Interviewer: What is the target?

Designer: A phage ABA sandwich domain-containing protein from Rufibacter, possibly just one domain of it.

Interviewer: These are the sequences. Where does the 93-residue minibinder sit?

Target: MMAFEFFLGGYGRSNFWVRLQDGYLHCAEGMGPYVEQEKTVSITDRPVWQNLVVFLENCRWKKKYVEMICDGTQWELNWQTPQQKLKSYGSNHYPADFDQFLILLNACLLEAGFTINQ

Starting binder: GKLDLTQIVYAPAKDIDIAKVTDIVNGYAEQAKKNAKVSEAEAAVLATDPEKAKPILEKLKALGLDLEVEYDLDDDGNVRVKITQLIDKKDLQ

Folding the sequences together gives this model.
Amino acid sequence: MMAFEFFLGGYGRSNFWVRLQDGYLHCAEGMGPYVEQEKTVSITDRPVWQNLVVFLENCRWKKKYVEMICDGTQWELNWQTPQQKLKSYGSNHYPADFDQFLILLNACLLEAGFTINQ
Amino acid sequence: GKLDLTQIVYAPAKDIDIAKVTDIVNGYAEQAKKNAKVSEAEAAVLATDPEKAKPILEKLKALGLDLEVEYDLDDDGNVRVKITQLIDKKDLQ
């Protein structure tokens, strides 16, 4: 009953798609609709995943964070457990601890050589 | 497994670039190798009018292109048009 999805991208830049499915993080990087790299990593018994879960359980992000720059960087986070539902997105603006989130997520993806860049 | 390929256009609502919306939808069609293109007039509807978008999305779906479109207008009059293609990972190339 745990759902995690994260998108970071924008028109004219690289897009990153991450989705938790059946105990794995599926991640892809690409331009427009074309996937250039795809990786899969396990979250089972991974301390790096538990670190991210602790962050998300304490996360108090607003629903949206916006600054008007045409296109630029867009992001979206969906996190759901039986105890918590967090849906947050942004256009060119970020919560103060967004970099910490990316560090924790990238730690989960490191074993596959996959890195999400802002 | 399934993958949701998201692309987003973000601009002031009065200045949204319909050519970018057209490019996104037709790019999805090209990647999926489907004969499911939209005109700029259809793309304009997809970017601005959820009710009138429904028949266009149904037409695309009948041609094999399964898209979701979400529209969000912020307090400053800027619009975020989110276009997502639902694909099977085996079809990625």

Designer: Across the target's strands, around F7, W17 and Y89, and against loop residues Y11, P33 and M68. Every structure and binding effect here is a computational prediction, with no experimental measurement behind it.

Interviewer: Should I prioritize T6S in the binder?

Designer: No, predicted binding falls. In the first strand, serine keeps the backbone hydrogen bond to target W17 but loses threonine's packing on target F7, perhaps for want of a methyl group. The starting design remains the running best.

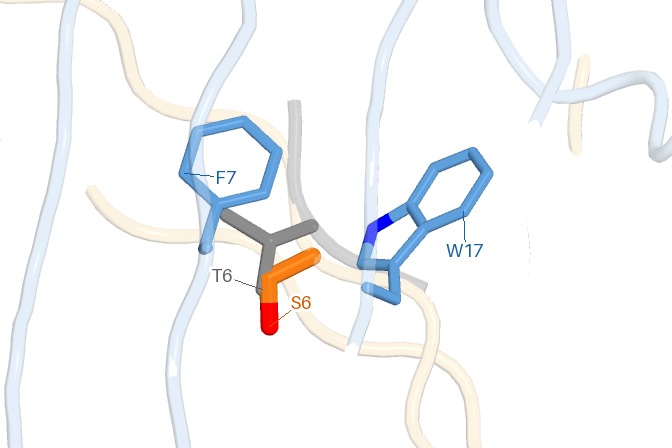
T6S with target F7 and W17; close-ups show old side chains in gray, new ones in orange and target residues in blue. Only one of the repeated predictions is pictured each time, with dashes for its possible hydrogen bonds; some don't hold up in repeat predictions, and the text doesn't count them.

Interviewer: Would ordering A11K/K20R give me a better binder?

Designer: No, a far worse one is predicted. First-strand A11 only grazes the target, while lysine forms a salt bridge with target D71. In the first helix, R20 keeps lysine's contacts with target Y11 and D71. The pose shifts, however, so the extra charge pair may come at the expense of fit.

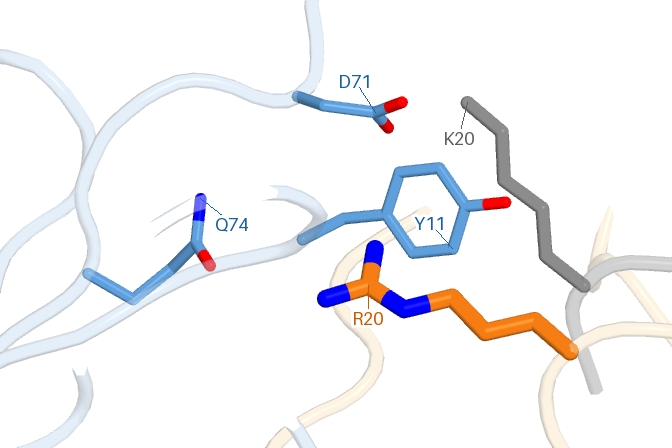
K20R with target Y11, D71 and Q74.

Interviewer: Does A11K/Q93N reduce affinity?

Designer: Yes, predicted affinity drops sharply, and no reliable pose emerges. Q93, at the binder's tail, had no lasting target contact. A11K is common to this round and the previous one, making it the suspect, though it never appears alone.

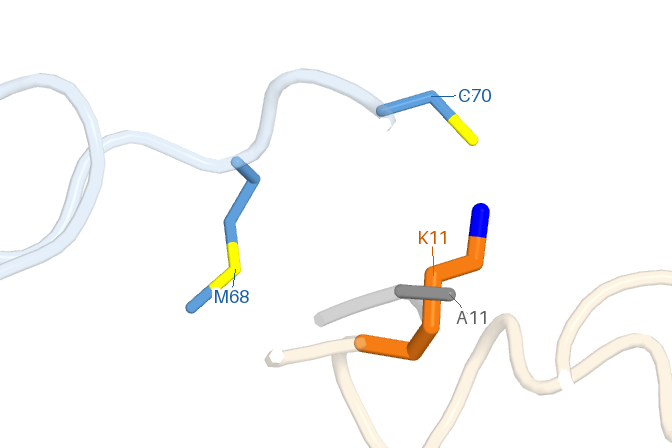
A11K with target M68 and C70.

Interviewer: Assess whether L5F/A11L damages binding.

Designer: It does, severely, in the prediction. First-strand L5 rests on target W17 and V35. Phenylalanine also reaches target N15, A28 and P33, but binder T6 loses its backbone bond to target W17, and L11 finds no stable partner. Added bulk may displace the strand.

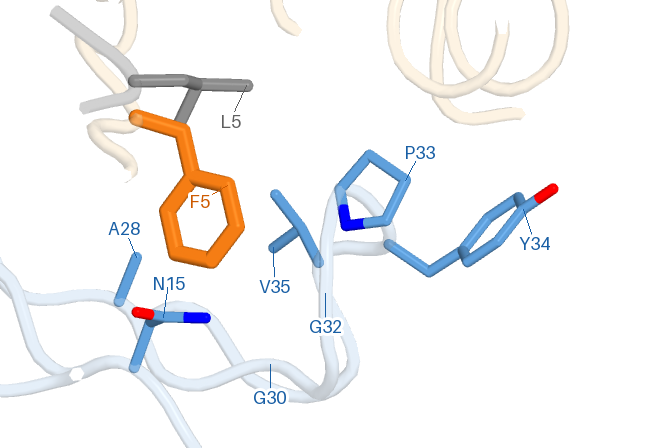
L5F with target N15, A28, P33 and V35.

Interviewer: With L86I, does the binder become less sticky?

Designer: No, it is predicted to be about equally sticky. Neither side chain at this third-strand position holds a target contact. The starting design stays.

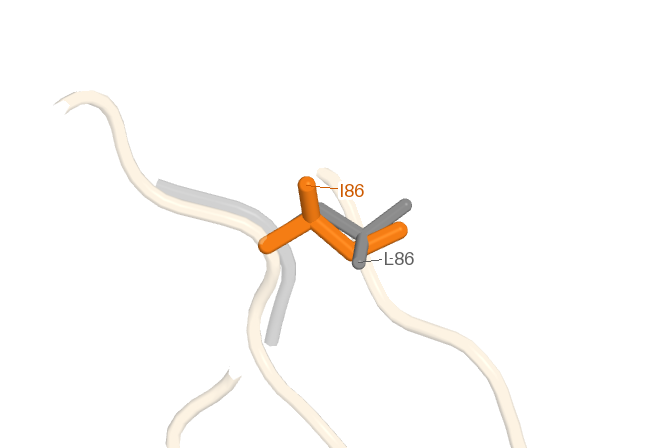
L86I, with no target residue near enough to draw.

Interviewer: True or false: relative to the running best, D4H/A11G would favor binding.

Designer: True, by prediction, and both are carried forward. First-strand D4 sat near target E5, acid against acid. Histidine removes that likely repulsion and packs on target R19, while G11 just brushes target M68. Either substitution could be responsible. Binder Y10 loses its backbone bonds to target D71, as it also did with T6S, A11K/K20R and L5F/A11L, so that loss cannot by itself explain those setbacks.

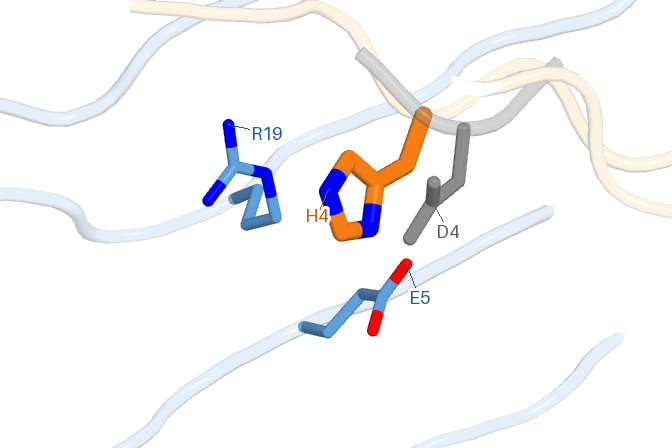
D4H with target E5 and R19.

Interviewer: Should I prioritize T6R/Y28F?

Designer: No, computed binding falls. R6 keeps threonine's contacts and adds salt bridges to target E5 and E76. In the first helix, F28 lies on target P33 as tyrosine did. Binder I24 loses its packing on target Y11, but the contacts offer no clear explanation.

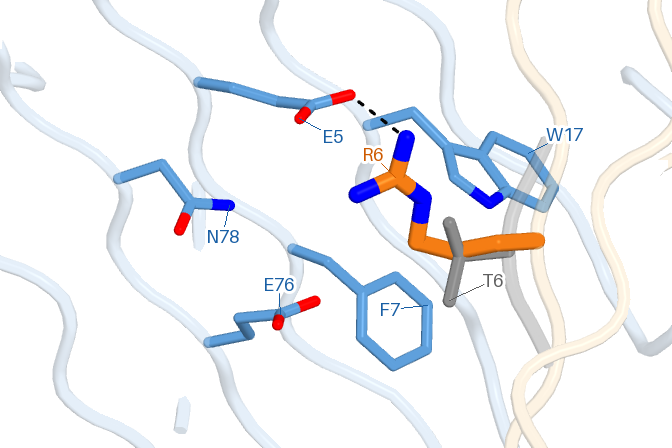
T6R with target E5, F7, W17 and E76.

Interviewer: Would ordering L3Y get me something better?

Designer: No, a worse binder is expected. Early in the first strand, leucine skims target R19 and A28. Tyrosine packs on target H26, A28 and E38 and hydrogen-bonds to E38. Binder K89 loses its hydrogen bonds to target H26 and T40, suggesting that the two compete for this patch.

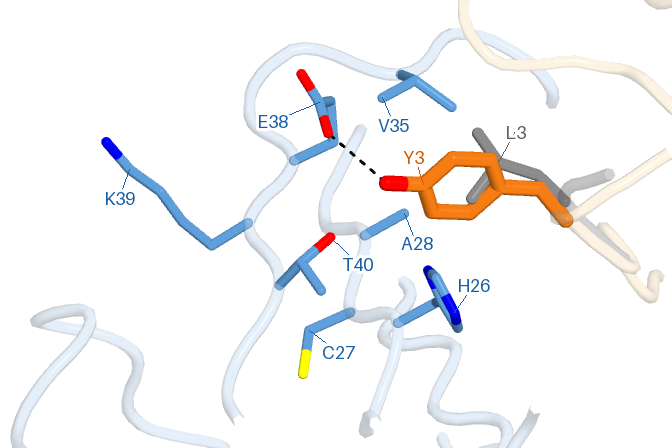
L3Y with target H26, A28, E38 and T40.

Interviewer: Does L5V/T6R lower affinity?

Designer: Yes, modelled affinity declines. The shorter V5 keeps target W17 but trades V35 for P33, and binder E30 loses its hydrogen bond to target Y34. R6 again pairs with target E76, yet neither variant containing it comes out ahead.

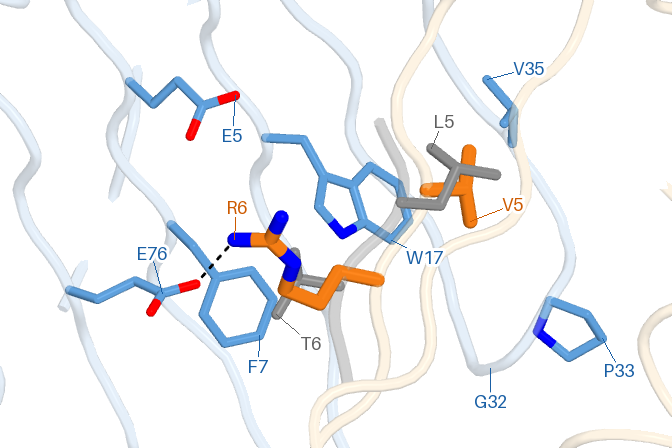
L5V/T6R with target F7, W17, P33, V35 and E76.

Interviewer: Does Q7V/E30Y damage binding?

Designer: It does; predicted binding suffers. First-strand Q7 touches target G32 and P33, whereas valine reaches only P33. In the first helix, E30 packs against target Y34 and hydrogen-bonds to it, while tyrosine hardly meets it. Both may loosen the hold on this stretch.

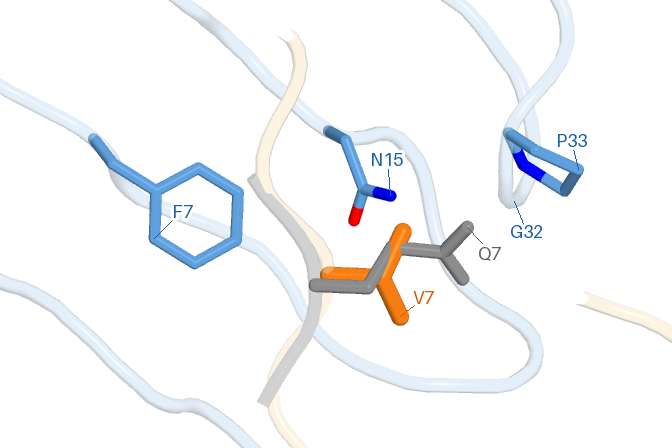
Q7V with target F7, N15, G32 and P33.

Interviewer: Is the T6S/R80A variant less sticky?

Designer: No, it is predicted to be stickier, and becomes the running best. This time S6 keeps both target F7 and W17. In the third strand, A80 gives up arginine's salt bridge to target E76 but still packs on target Y89, which binder I8 now reaches too. Alanine may let the surfaces settle closer. T6S alone was unfavorable, which points toward R80A, but that was in a different background.

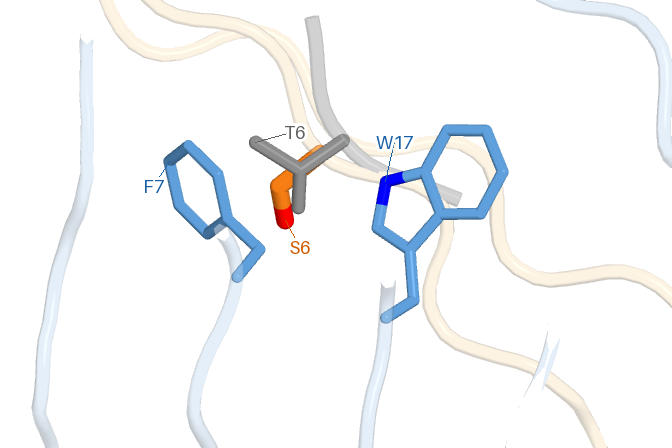
T6S with target F7 and W17.

Interviewer: True or false: D74S would favor binding.

Designer: False; computed binding is essentially unaffected. In the second strand, a salt bridge to target K64 becomes a hydrogen bond, apparently an adequate replacement. D74 stays.

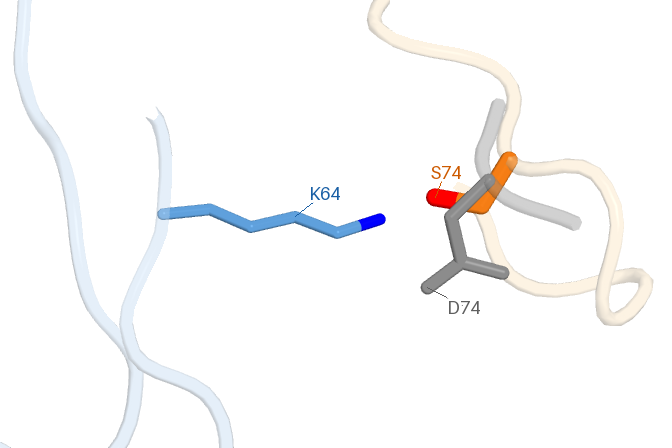
D74S with target K64.

Interviewer: Does H4T/L5Y deserve priority?

Designer: No, predicted binding falls steeply, with no trustworthy pose. H4 had packed on and hydrogen-bonded to target E5 and R19, and L5 lay on target W17 and V35. Threonine may be too short or tyrosine too bulky; this round cannot separate them.

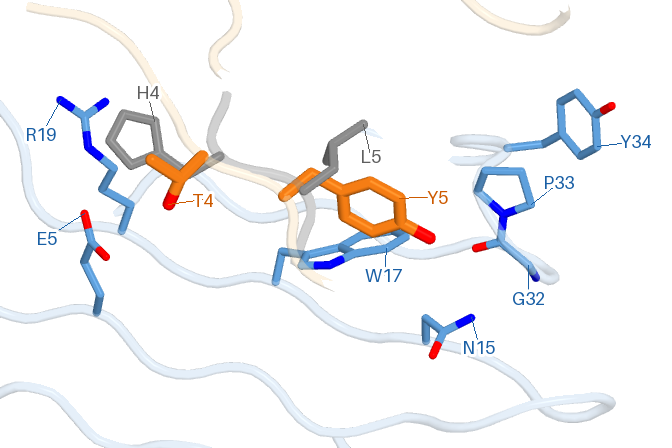
H4T/L5Y laid onto the earlier design's pose, with target E5, W17, R19 and P33.

Interviewer: Would D23A/Q31L be a better binder to order?

Designer: No, it is predicted to be much worse. Both sit in the first helix. D23 only brushed target Y11, and alanine makes no lasting contact. Q31 hydrogen-bonded to the backbone of target P33 and V35 and packed on Y34, whereas leucine only rests on P33. Losing those bonds is the likelier cause, since leucine's side chain cannot form them.

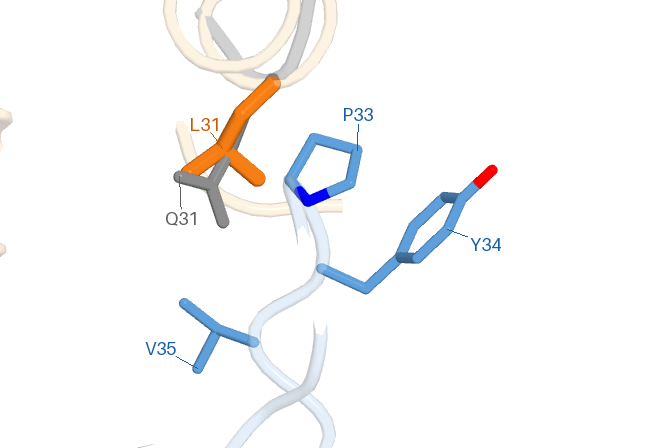
Q31L with target P33, Y34 and V35.

Interviewer: Does Q85G reduce affinity?

Designer: No, it raises predicted affinity and joins the running best. Neither residue at this third-strand position touches the target consistently, so the contacts leave the gain unexplained.

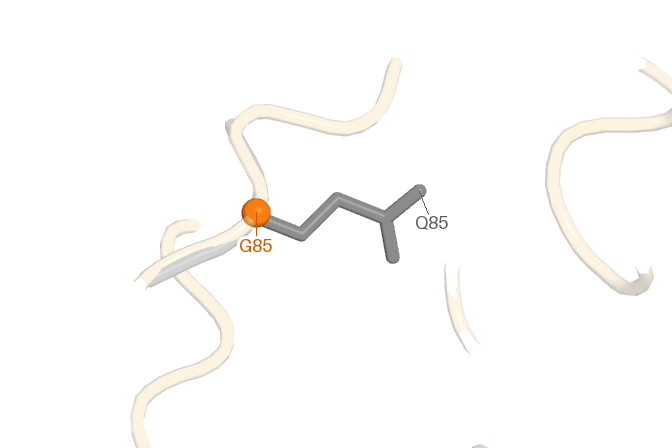
Q85G, with no target residue near enough to draw.

Interviewer: Assess whether D23Y/E30H harms binding.

Designer: It doesn't; modelled binding is about level. Y23 packs on target Y11, P33 and Y34, far more than aspartate did. H30 keeps glutamate's packing on target Y34 but loses the hydrogen bond. The effects may cancel, and neither substitution is kept.

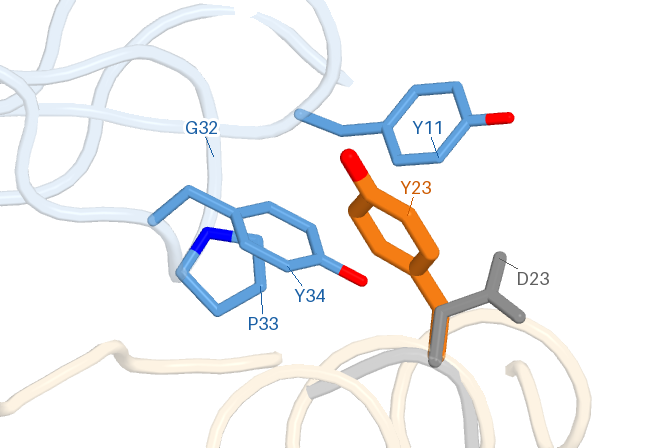
D23Y with target Y11, G32, P33 and Y34.

Interviewer: Which design is best overall?

Designer: The one carrying D4H/T6S/A11G/R80A/Q85G, predicted to bind far better than the start, with a confidently modelled interface.

Final binder: GKLHLSQIVYGPAKDIDIAKVTDIVNGYAEQAKKNAKVSEAEAAVLATDPEKAKPILEKLKALGLDLEVEYDLDDDGNVAVKITGLIDKKDLQ

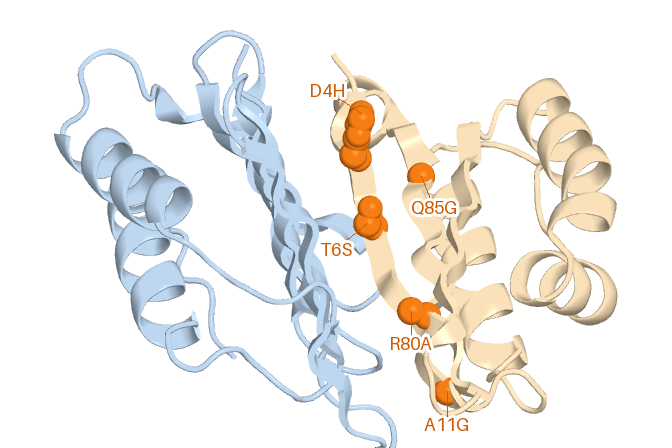
The final complex, target in pale blue and binder in pale orange, with side chains that differ from the start as orange spheres.

Interviewer: What does this target want from a binder?

Designer: The predictions favor a closely fitting first strand: histidine at 4 against target R19, leucine at 5 on target W17 and V35, a small residue at 6 with its backbone bonded to target W17, and hydrophobic I8 and Y10 over target F7, Y89 and M68. They favor polar Q7, E30 and Q31 along target G32 to V35, and K89 left free to reach target H26 and E38. Small residues appear to suit binder positions 11 and 80, and glycine helps at 85 for unclear reasons.

They lean against tyrosine at 3, aromatics at 5, arginine at 6, long side chains at 11 and leucine at 31, though all but the first come from paired substitutions. Extra contacts, even salt bridges, do not reliably improve predicted binding here.